# Designing a minibinder against a DUF2097 domain-containing protein

The binder covers a largely hydrophobic surface of a DUF2097 domain-containing protein from Methanobacteriales. Strands supply leucine, valine and isoleucine side chains, a helix adds a leucine and a tyrosine, and neighboring loops present an arginine, a methionine and another isoleucine.

Target sequence: MHIIQWKVISLKKENRIATCEELCRYIKEEVKPGDTVRLSLGRVYIPGKVVTNNAGVLQIKIDSDMIKGLTTIDVEKLKEYLIELEHECEGGVCLIEAVDE

Starting design, a 70-residue minibinder: PPERYYEIEVDGKRYWIPEALYQLLPSVFKDFDKLGPSIREVSASEAKPSEDDFEELYEALKAKMAEQQQ

The predicted pose of the binder on its target:
């Protein structure tokens, strides 16, 4: 599918429901270096800025008051634990929730 | 299904973390080894994981880090 990238023009949050496999594919295809994401792994939230994305192997810079680090996440290996992605890009925020099918 | 888990003990409680999730801990927690967890690789047959293990471990490690920032 050729993606028409009508970037979210409003600052409104877009909500989607996806399978774990669809969420993994979204991360591989739509998440770019420079984007801000928040990944939910079970009930653990990993917020950060994407530094690299090599076919779903993400490097995310985490900058919090207590924790600083560069975290590598292979979404294909973690897909069964991913339950949510919040993805900030130009113009908006997309929230994608994974559901079991 | 995970073939390997890491058994991690903090404050007398044990958690079983799939290897895939374990890889995050050293990157997230500065000086992870200094937080004091006992860590042992175990087989899937030995592990007794629950769905809450990762979250509870994550919070326990955050508490340990907070204690060391005095």
């Amino acid at each position: 599918m050729h993606i028409i990238q009508w970037k979210v023009i409003s600052l409104k949050k877009e909500n989607r429901i996806a399978t774990c496999e669809e969420l993994c594919r979204y991360i591989k295809e739509e998440v770019k270096p420079g984007d801000t994401v928040r990944l939910s792994l079970g009930r653990v939230y990993i917020p950060g800025k994407v530094v690299t994305n090599n076919a779903g192997v993400l490097q995310i810079k985490i900058d919090s008051d207590m924790i600083k680090g560069l975290t590598t996440i292979d979404v294909e290996k973690l897909k069964e634990y991913l339950i949510e992605l919040e993805h900030e890009c130009e113009g908006g925020v997309c929230l994608i929730e994974a559901v079991d099918e | 299904p995970p073939e390997r888990y890491y058994e991690i003990e903090v404050d007398g409680k044990r958690y079983w973390i799939p290897e895939a999730l374990y890889q995050l801990l050293p990157s997230v927690f500065k000086d992870f080894d200094k937080l004091g967890p006992s860590i042992r690789e175990v087989s899937a047959s030995e592990a007794k994981p629950s769905e809450d293990d990762f979250e509870e471990l994550y919070e326990a490690l955050k508490a340990k880090m907070a204690e060391q920032q005095q």

Every structure and every effect on binding described here is a computational prediction, not a measurement.

At the start, binder P18, on strand 2, rests against target Y81. On the binder's first helix, L21 meets target L41, L78 and Y81, L24 meets target I73, and S27 meets target T71. Binder V28 and the following loop residue, F29, cover target I67. On the binder's second helix, D52 and E55 form salt bridges with target R43, F54 and Y58 flank target V44, and M65 lies against target M66.

Each step changes the incumbent, the best design so far, and is compared with it. All changes are in the binder.

## Step 1: P18T/E55K/Y58D

P18T/E55K/Y58D is expected to weaken binding, and the starting design stays. The variant cannot be placed reliably on the target, so only the old contacts offer clues. Lysine puts a positive charge where E55 paired with target R43, aspartate replaces a ring beside hydrophobic target V44, and threonine replaces the proline against target Y81. Any of these could contribute.

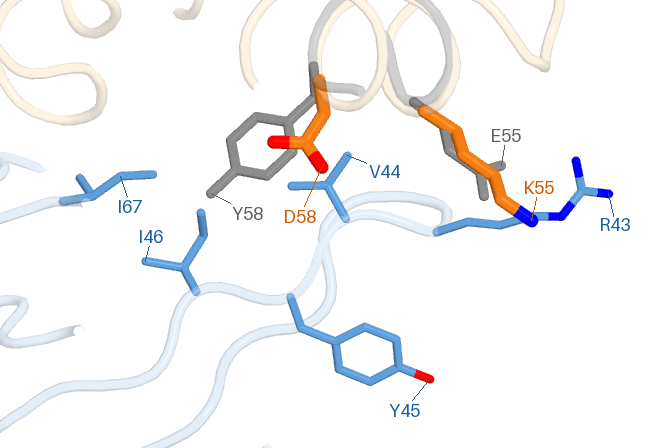
Y58D and E55K overlaid on the earlier design's pose near target R43, V44 and I67, with old side chains gray, new ones orange and target residues blue. Dashes in these pictures mark polar contacts in a single prediction; only those that persist from model to model count as bonds in the text.

## Step 2: S27D/V28I/K62Y

With S27D/V28I/K62Y, expected binding is about the same, and the incumbent stands. Binder D27 and I28 keep their predecessors' partners, target T71 and I67. On helix 2, Y62 settles against target M66 and I67, which the lysine only grazed, but binder L24 loses target I73. Gains and losses may cancel.

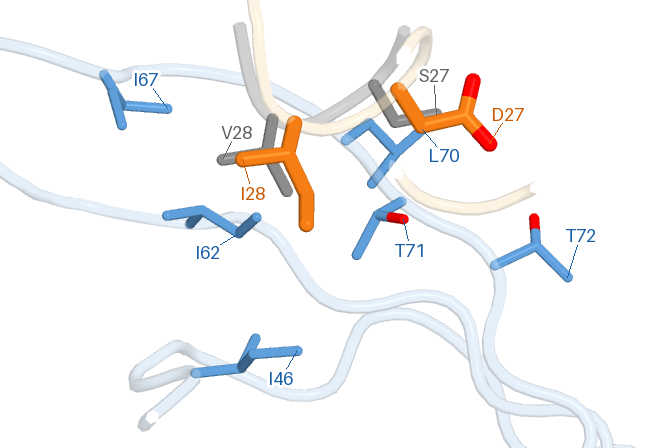
S27D and V28I beside target I67, T71 and T72.

## Step 3: A20P/V28T/E51D

The A20P/V28T/E51D variant is expected to be a stronger binder and becomes the incumbent. On helix 1, A20 only brushed target K77 and L78, whereas P20 lies against target Y81; proline rings often sit well on aromatic faces. Binder T28 keeps target I67 and adds a hydrogen bond between its backbone and that of target K68. Loop residue 51 gives up its marginal contact with target R43, and binder S27 leaves target T71. The new contacts may explain the gain, though no change is tested alone.

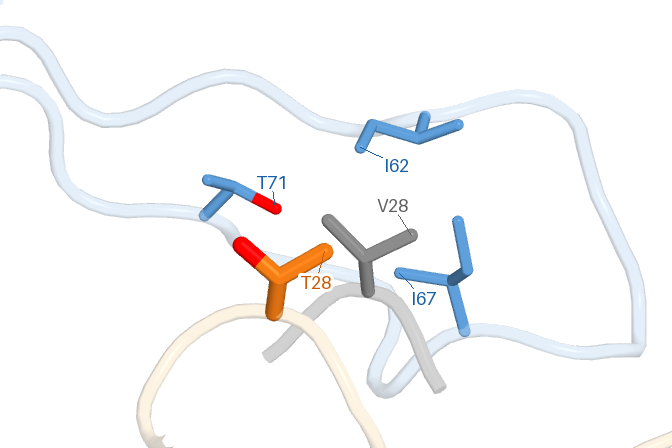
V28T with target I62, I67 and T71.

## Step 4: F54I/E55D/K62I

F54I/E55D/K62I gives what should be a much weaker binder, with no dependable pose, and is discarded. Binder F54 had covered target V44, E55 had paired with target R43, and K62 had just reached target M66. Isoleucine lacks phenylalanine's broad ring and aspartate is shorter than glutamate, so even these similar side chains may fall short of their partners.

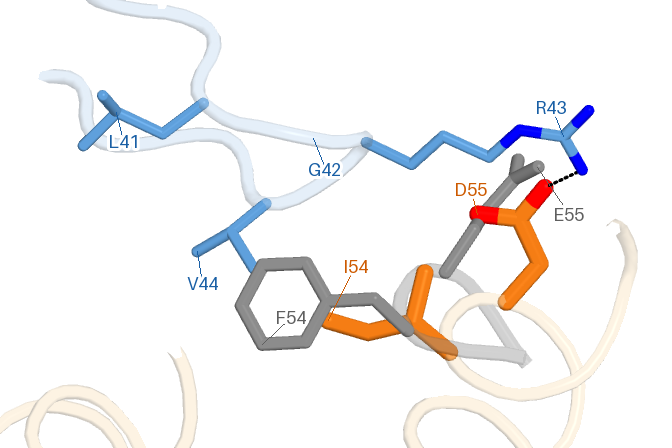
F54I and E55D near target L41, R43 and V44.

## Step 5: P20R/L21E/T28Y

Predicted binding falls sharply with P20R/L21E/T28Y, which is set aside. No convincing complex emerges. Charged residues replace binder P20, which met target Y81, and L21, which met target L41 and Y81. Burying charge there is probably costly, and a tyrosine may also crowd the space T28 occupied beside target I67.

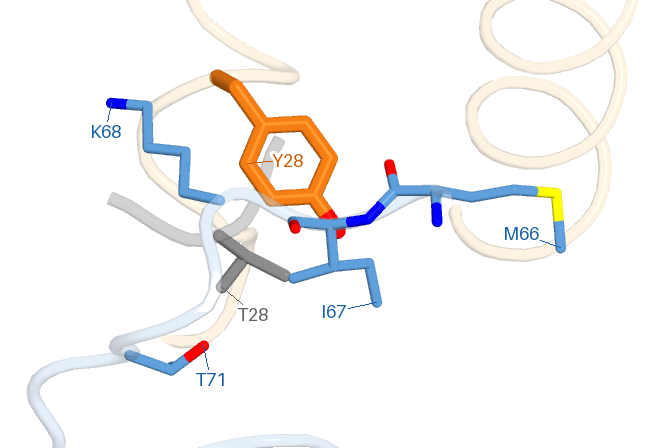
T28Y overlaid on the earlier design's pose near target M66, I67, K68 and T71.

## Step 6: D52S

D52S leaves expected binding essentially unchanged and is not adopted. The salt bridge to target R43 dwindles to a glancing contact from serine. Because this change stands alone, it suggests that the bridge is dispensable here, perhaps because binder E55 also serves that arginine.

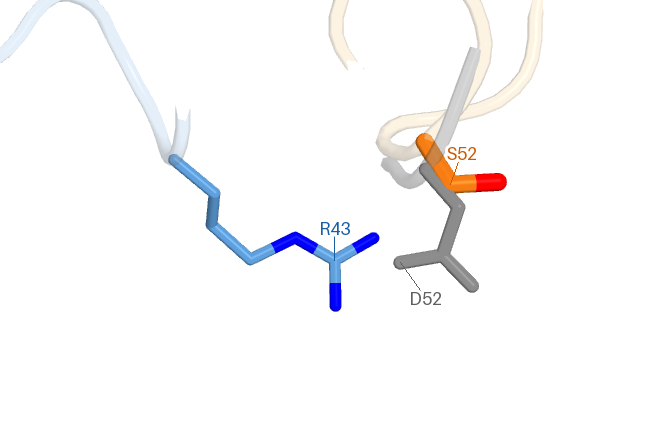
D52S beside target R43.

## Step 7: P26R/T28I/D51E

P26R/T28I/D51E is expected to bind far more strongly and takes over as incumbent. Binder I28 reaches target I46 as well as I67, offering hydrocarbon where threonine had a hydroxyl. Backbone hydrogen bonds from binder positions 26 and 28 to target K68 disappear, and neither R26 nor the restored E51 holds a lasting contact. Elsewhere, binder S27 hydrogen-bonds to the backbone of target T72, and E55 gains target V44.

Better filling of the hydrophobic patch is a plausible reason. However, I28 brought no net gain with different companions in step 2, so removing the proline from helix 1 may matter too.

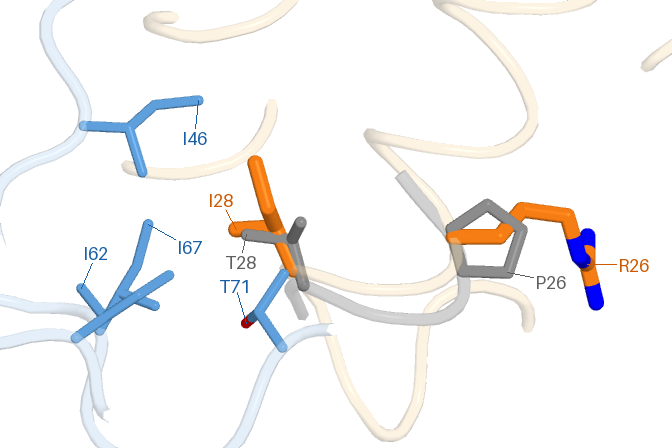
T28I and P26R with target I46, I62, I67 and T71.

## Step 8: F54D/E55K/Q69E

A weaker binder is expected from F54D/E55K/Q69E, so the incumbent remains. Binder D54 abandons target V44 for R43, hydrogen-bonding to its backbone. K55 also loses target V44 and lies beside R43, like charge against like. On the same helix, E69 loses glutamine's faint contact with target M66, as A66 loses its firmer one. Binder L24 gains target L41 and V44, and I28 gains target I62, apparently without making up the loss.

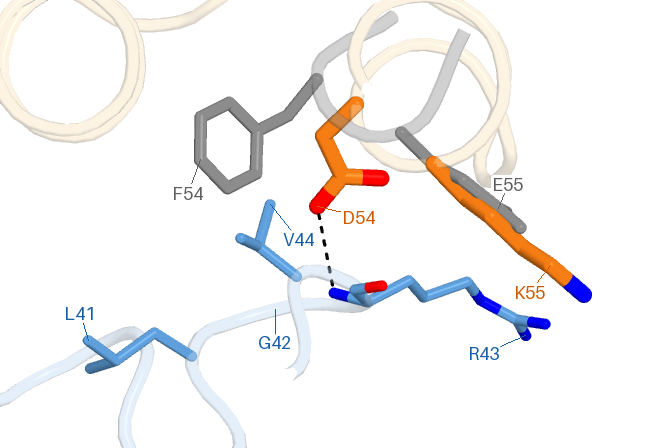
F54D and E55K near target L41, R43 and V44.

## Step 9: L21N/S27N/I28V

The L21N/S27N/I28V variant is predicted to bind much more weakly and is dropped. Its placement is uncertain. Asparagine puts a polar amide where binder L21 met target L78 and Y81, and valine shortens the side chain that spanned target I46 and I67. Whether binder N27 could keep serine's hydrogen bond to target T72 is unknown.

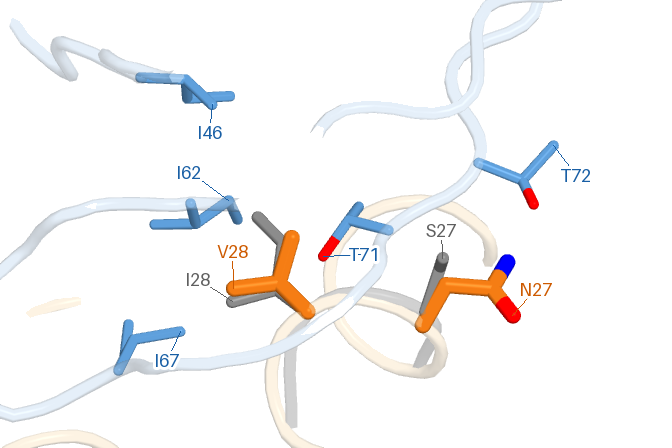
I28V and S27N overlaid on the earlier design's pose near target I46, I67 and T72.

## Step 10: Q69A

Q69A makes no appreciable difference to expected binding, and glutamine stays. Near the end of helix 2, it only skimmed target M66, and alanine makes no persistent contact. This peripheral side chain seems to contribute little.

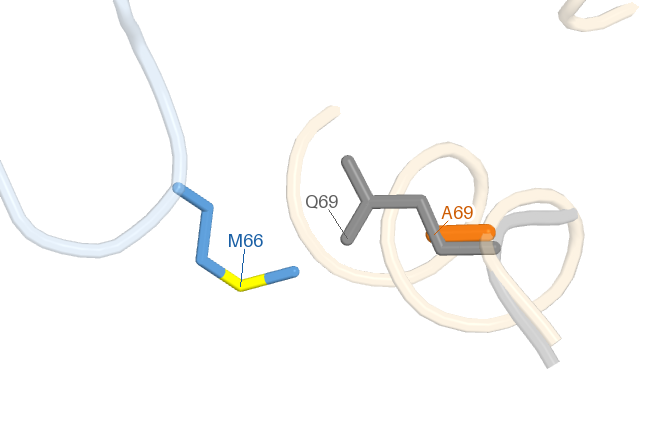
Q69A near target M66.

## Step 11: F54G/K62A/A66G

F54G/K62A/A66G is expected to be a far weaker binder and goes no further. Glycine 54 merely grazes target V44 and its neighbors, G66 loses target M66, and A62 meets target M66 along with lysine's former partner, I67. Binder E55 and Y58 also leave target V44, although L24 moves onto it. Binder S27 trades its hydrogen bond to target T72 for one to T71, and I28 gains target I62. Removing the ring probably hurts, and the flexible glycines may also destabilize helix 2.

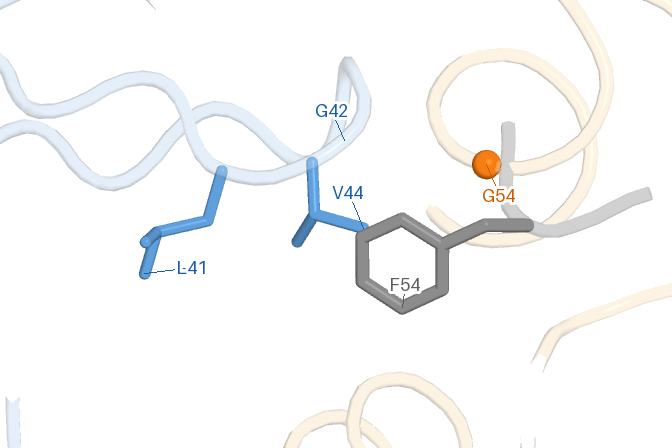
F54G with target L41, G42 and V44.

## Step 12: Y58I

On its own, Y58I causes a large drop in predicted binding and is rejected. Tyrosine spanned target V44 and I67, while isoleucine reaches only V44. Further along helix 2, binder K62 loses target I67 and A66 loses target M66. Hydrophobic character alone is therefore insufficient: tyrosine's size and shape probably help seat this helix.

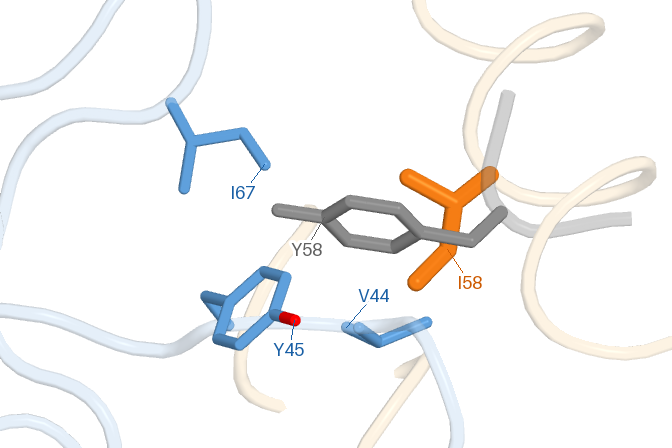
Y58I with target V44, Y45 and I67.

## Step 13: Q23V

Q23V yields a design expected to bind more strongly, and it becomes the incumbent. Neither residue at this helix 1 position has a lasting target contact. Binder I28 gains target I62, while binder F29, Y58 and K62 lose target I67. These shifts do not clearly explain the gain, which may be an indirect effect on how the helix sits.

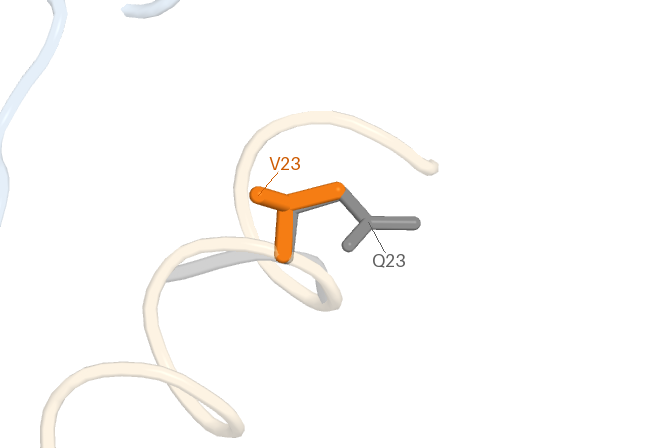
Q23V, with no target residue close enough to be drawn.

## Step 14: I28T/D53A/Y58F

Expected binding is much weaker with I28T/D53A/Y58F, so the incumbent holds. Binder T28 keeps target I67 but loses I62. F58, lacking tyrosine's hydroxyl, retains target V44 and adds I46, while position 53 stays off the interface. Binder P20 also loses target Y81, and K30 loses its hydrogen bond to the backbone of target L70. The result fits a preference for isoleucine over threonine at 28, as in step 7, but Y58F could share responsibility.

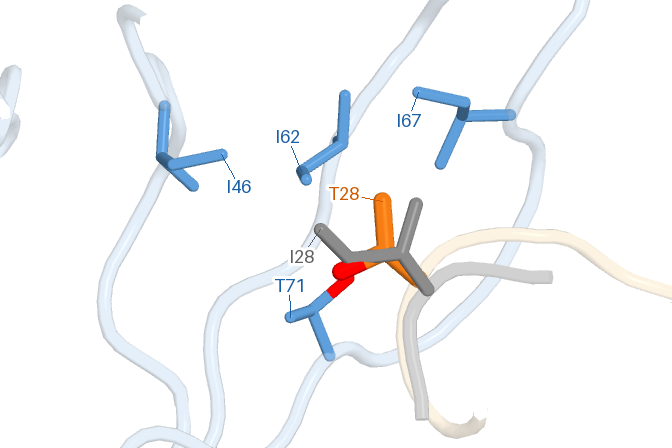
I28T with target I46, I62, I67 and T71.

## Step 15: L24Q/E55Y/M65L

L24Q/E55Y/M65L should make a weaker binder and is not kept. Binder Q24 retains target I73, adds L78, and hydrogen-bonds to target T71 and the backbone of T72. Y55 stays against target R43 and V44 but cannot form a salt bridge, and L65 only brushes methionine's partners, target M66 and I67. Binder L21 loses target L78, while S27, I28 and F29 gain target T71, I46 and I67, respectively. The new hydrogen bonds may not repay the cost of burying an amide and losing the charge pair.

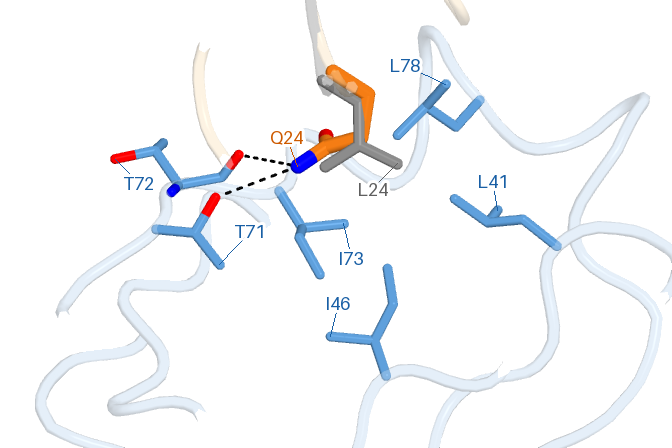
L24Q among target T71, T72, I73 and L78.

## Step 16: P18T/I28Q/D52L

With P18T/I28Q/D52L, the design is expected to bind far more weakly and is abandoned. It has no trustworthy pose. Losing binder D52's salt bridge was tolerated in step 6, though with serine rather than leucine. Suspicion falls more on polar glutamine replacing I28 against target I62 and I67, or on losing P18 against target Y81.

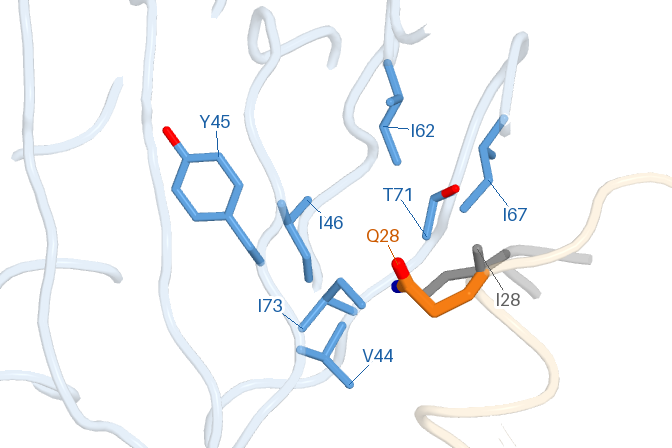
I28Q with target I46, I62, I67 and I73.

## Step 17: P1S/Y58W/M65A

P1S/Y58W/M65A lowers predicted binding, leaving the incumbent in place. Binder position 1 remains away from the target. W58 extends from target V44 to I46 and I67, but A65 is too short to retain methionine's hold on target M66 and I67. Helix 1 also adjusts: binder L24 takes over target L78 from L21, I28 exchanges target I62 for T71, and F29 regains target I67. The larger ring may displace its neighbors, or the missing methionine may outweigh its benefit.

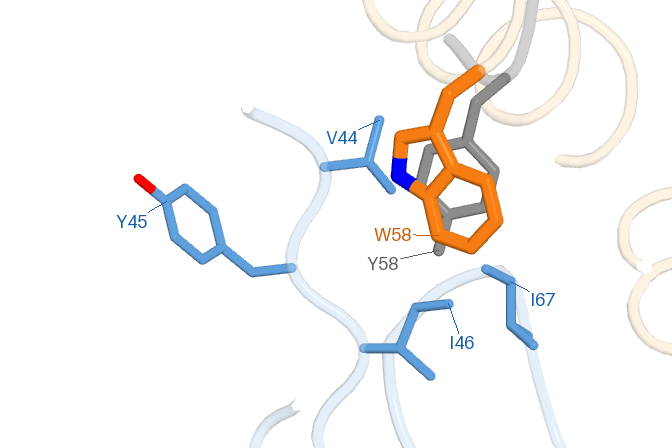
Y58W with target V44, I46 and I67.

## Step 18: L21K/L24N/Y58I

A much weaker binder is expected from L21K/L24N/Y58I, which cannot be positioned with confidence and is discarded. Charged and polar side chains replace the leucines facing target L78, Y81 and I73, probably a poor match. Y58I was already very costly alone, however, so their share is unclear.

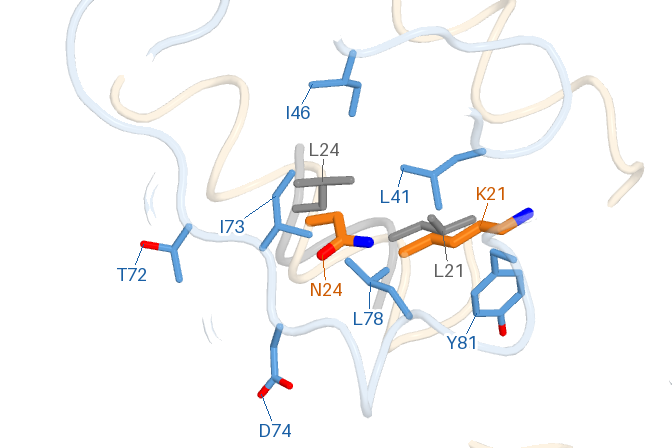
L24N and L21K overlaid on the earlier design's pose near target I73, L78 and Y81.

## Step 19: P20Y/L21F/Y58H

P20Y/L21F/Y58H greatly weakens expected binding and is not carried forward. No reliable arrangement is found. Bulky rings may not fit where binder P20 met target K77 and Y81 and L21 met target L78 and Y81. Histidine is also a smaller, more polar partner for target V44 than tyrosine.

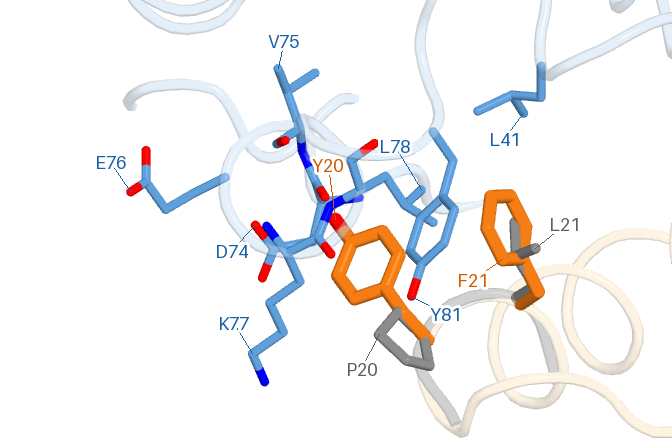
P20Y and L21F overlaid on the earlier design's pose near target K77, L78 and Y81.

## The final design

The best design is the incumbent from step 13, which differs from the start by A20P/Q23V/P26R/V28I. It is expected to be a far stronger binder, and its interface is predicted with confidence.

Final sequence: PPERYYEIEVDGKRYWIPEPLYVLLRSIFKDFDKLGPSIREVSASEAKPSEDDFEELYEALKAKMAEQQQ

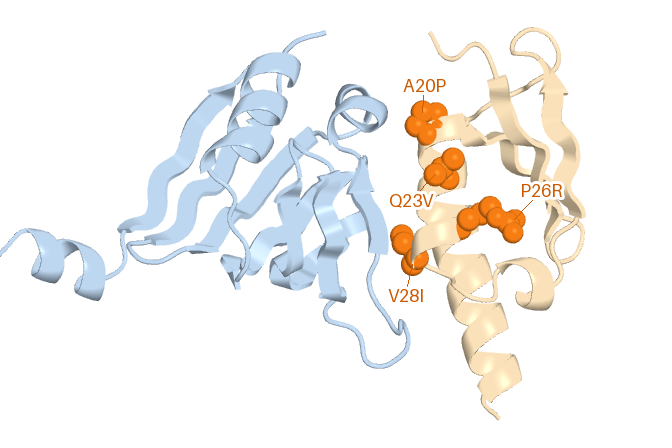
The whole final complex, with the target pale blue, the binder pale orange and side chains that differ from the start as orange spheres.

## What this target wants from a binder

The predictions favor closely fitted hydrophobic side chains. On the binder's first helix and the adjoining strand, these are P18, P20 and L21 around target Y81, L24 against target I73, and I28 against target I62 and I67. Binder S27 and K30 add hydrogen bonds to the target backbone at T72 and L70. Valine is favored over glutamine at binder position 23, despite making no direct contact.

On the second helix, the predictions favor F54 and Y58 around target V44, glutamate at 55 to pair with target R43, and the long side chain of M65 across target M66 and I67. The case for Y58 rests on an isolated change; most other preferences are inferred from combinations. Binder D52 and Q69 appear replaceable.

The predictions argue against polar or charged residues at binder positions 21, 24 and 28, positive charge at 55, and shrinking the side chains at 54, 58 or 65. Extra bulk and extra hydrogen bonds are not reliably rewarded; matching the shape of the hydrophobic surface appears to matter more.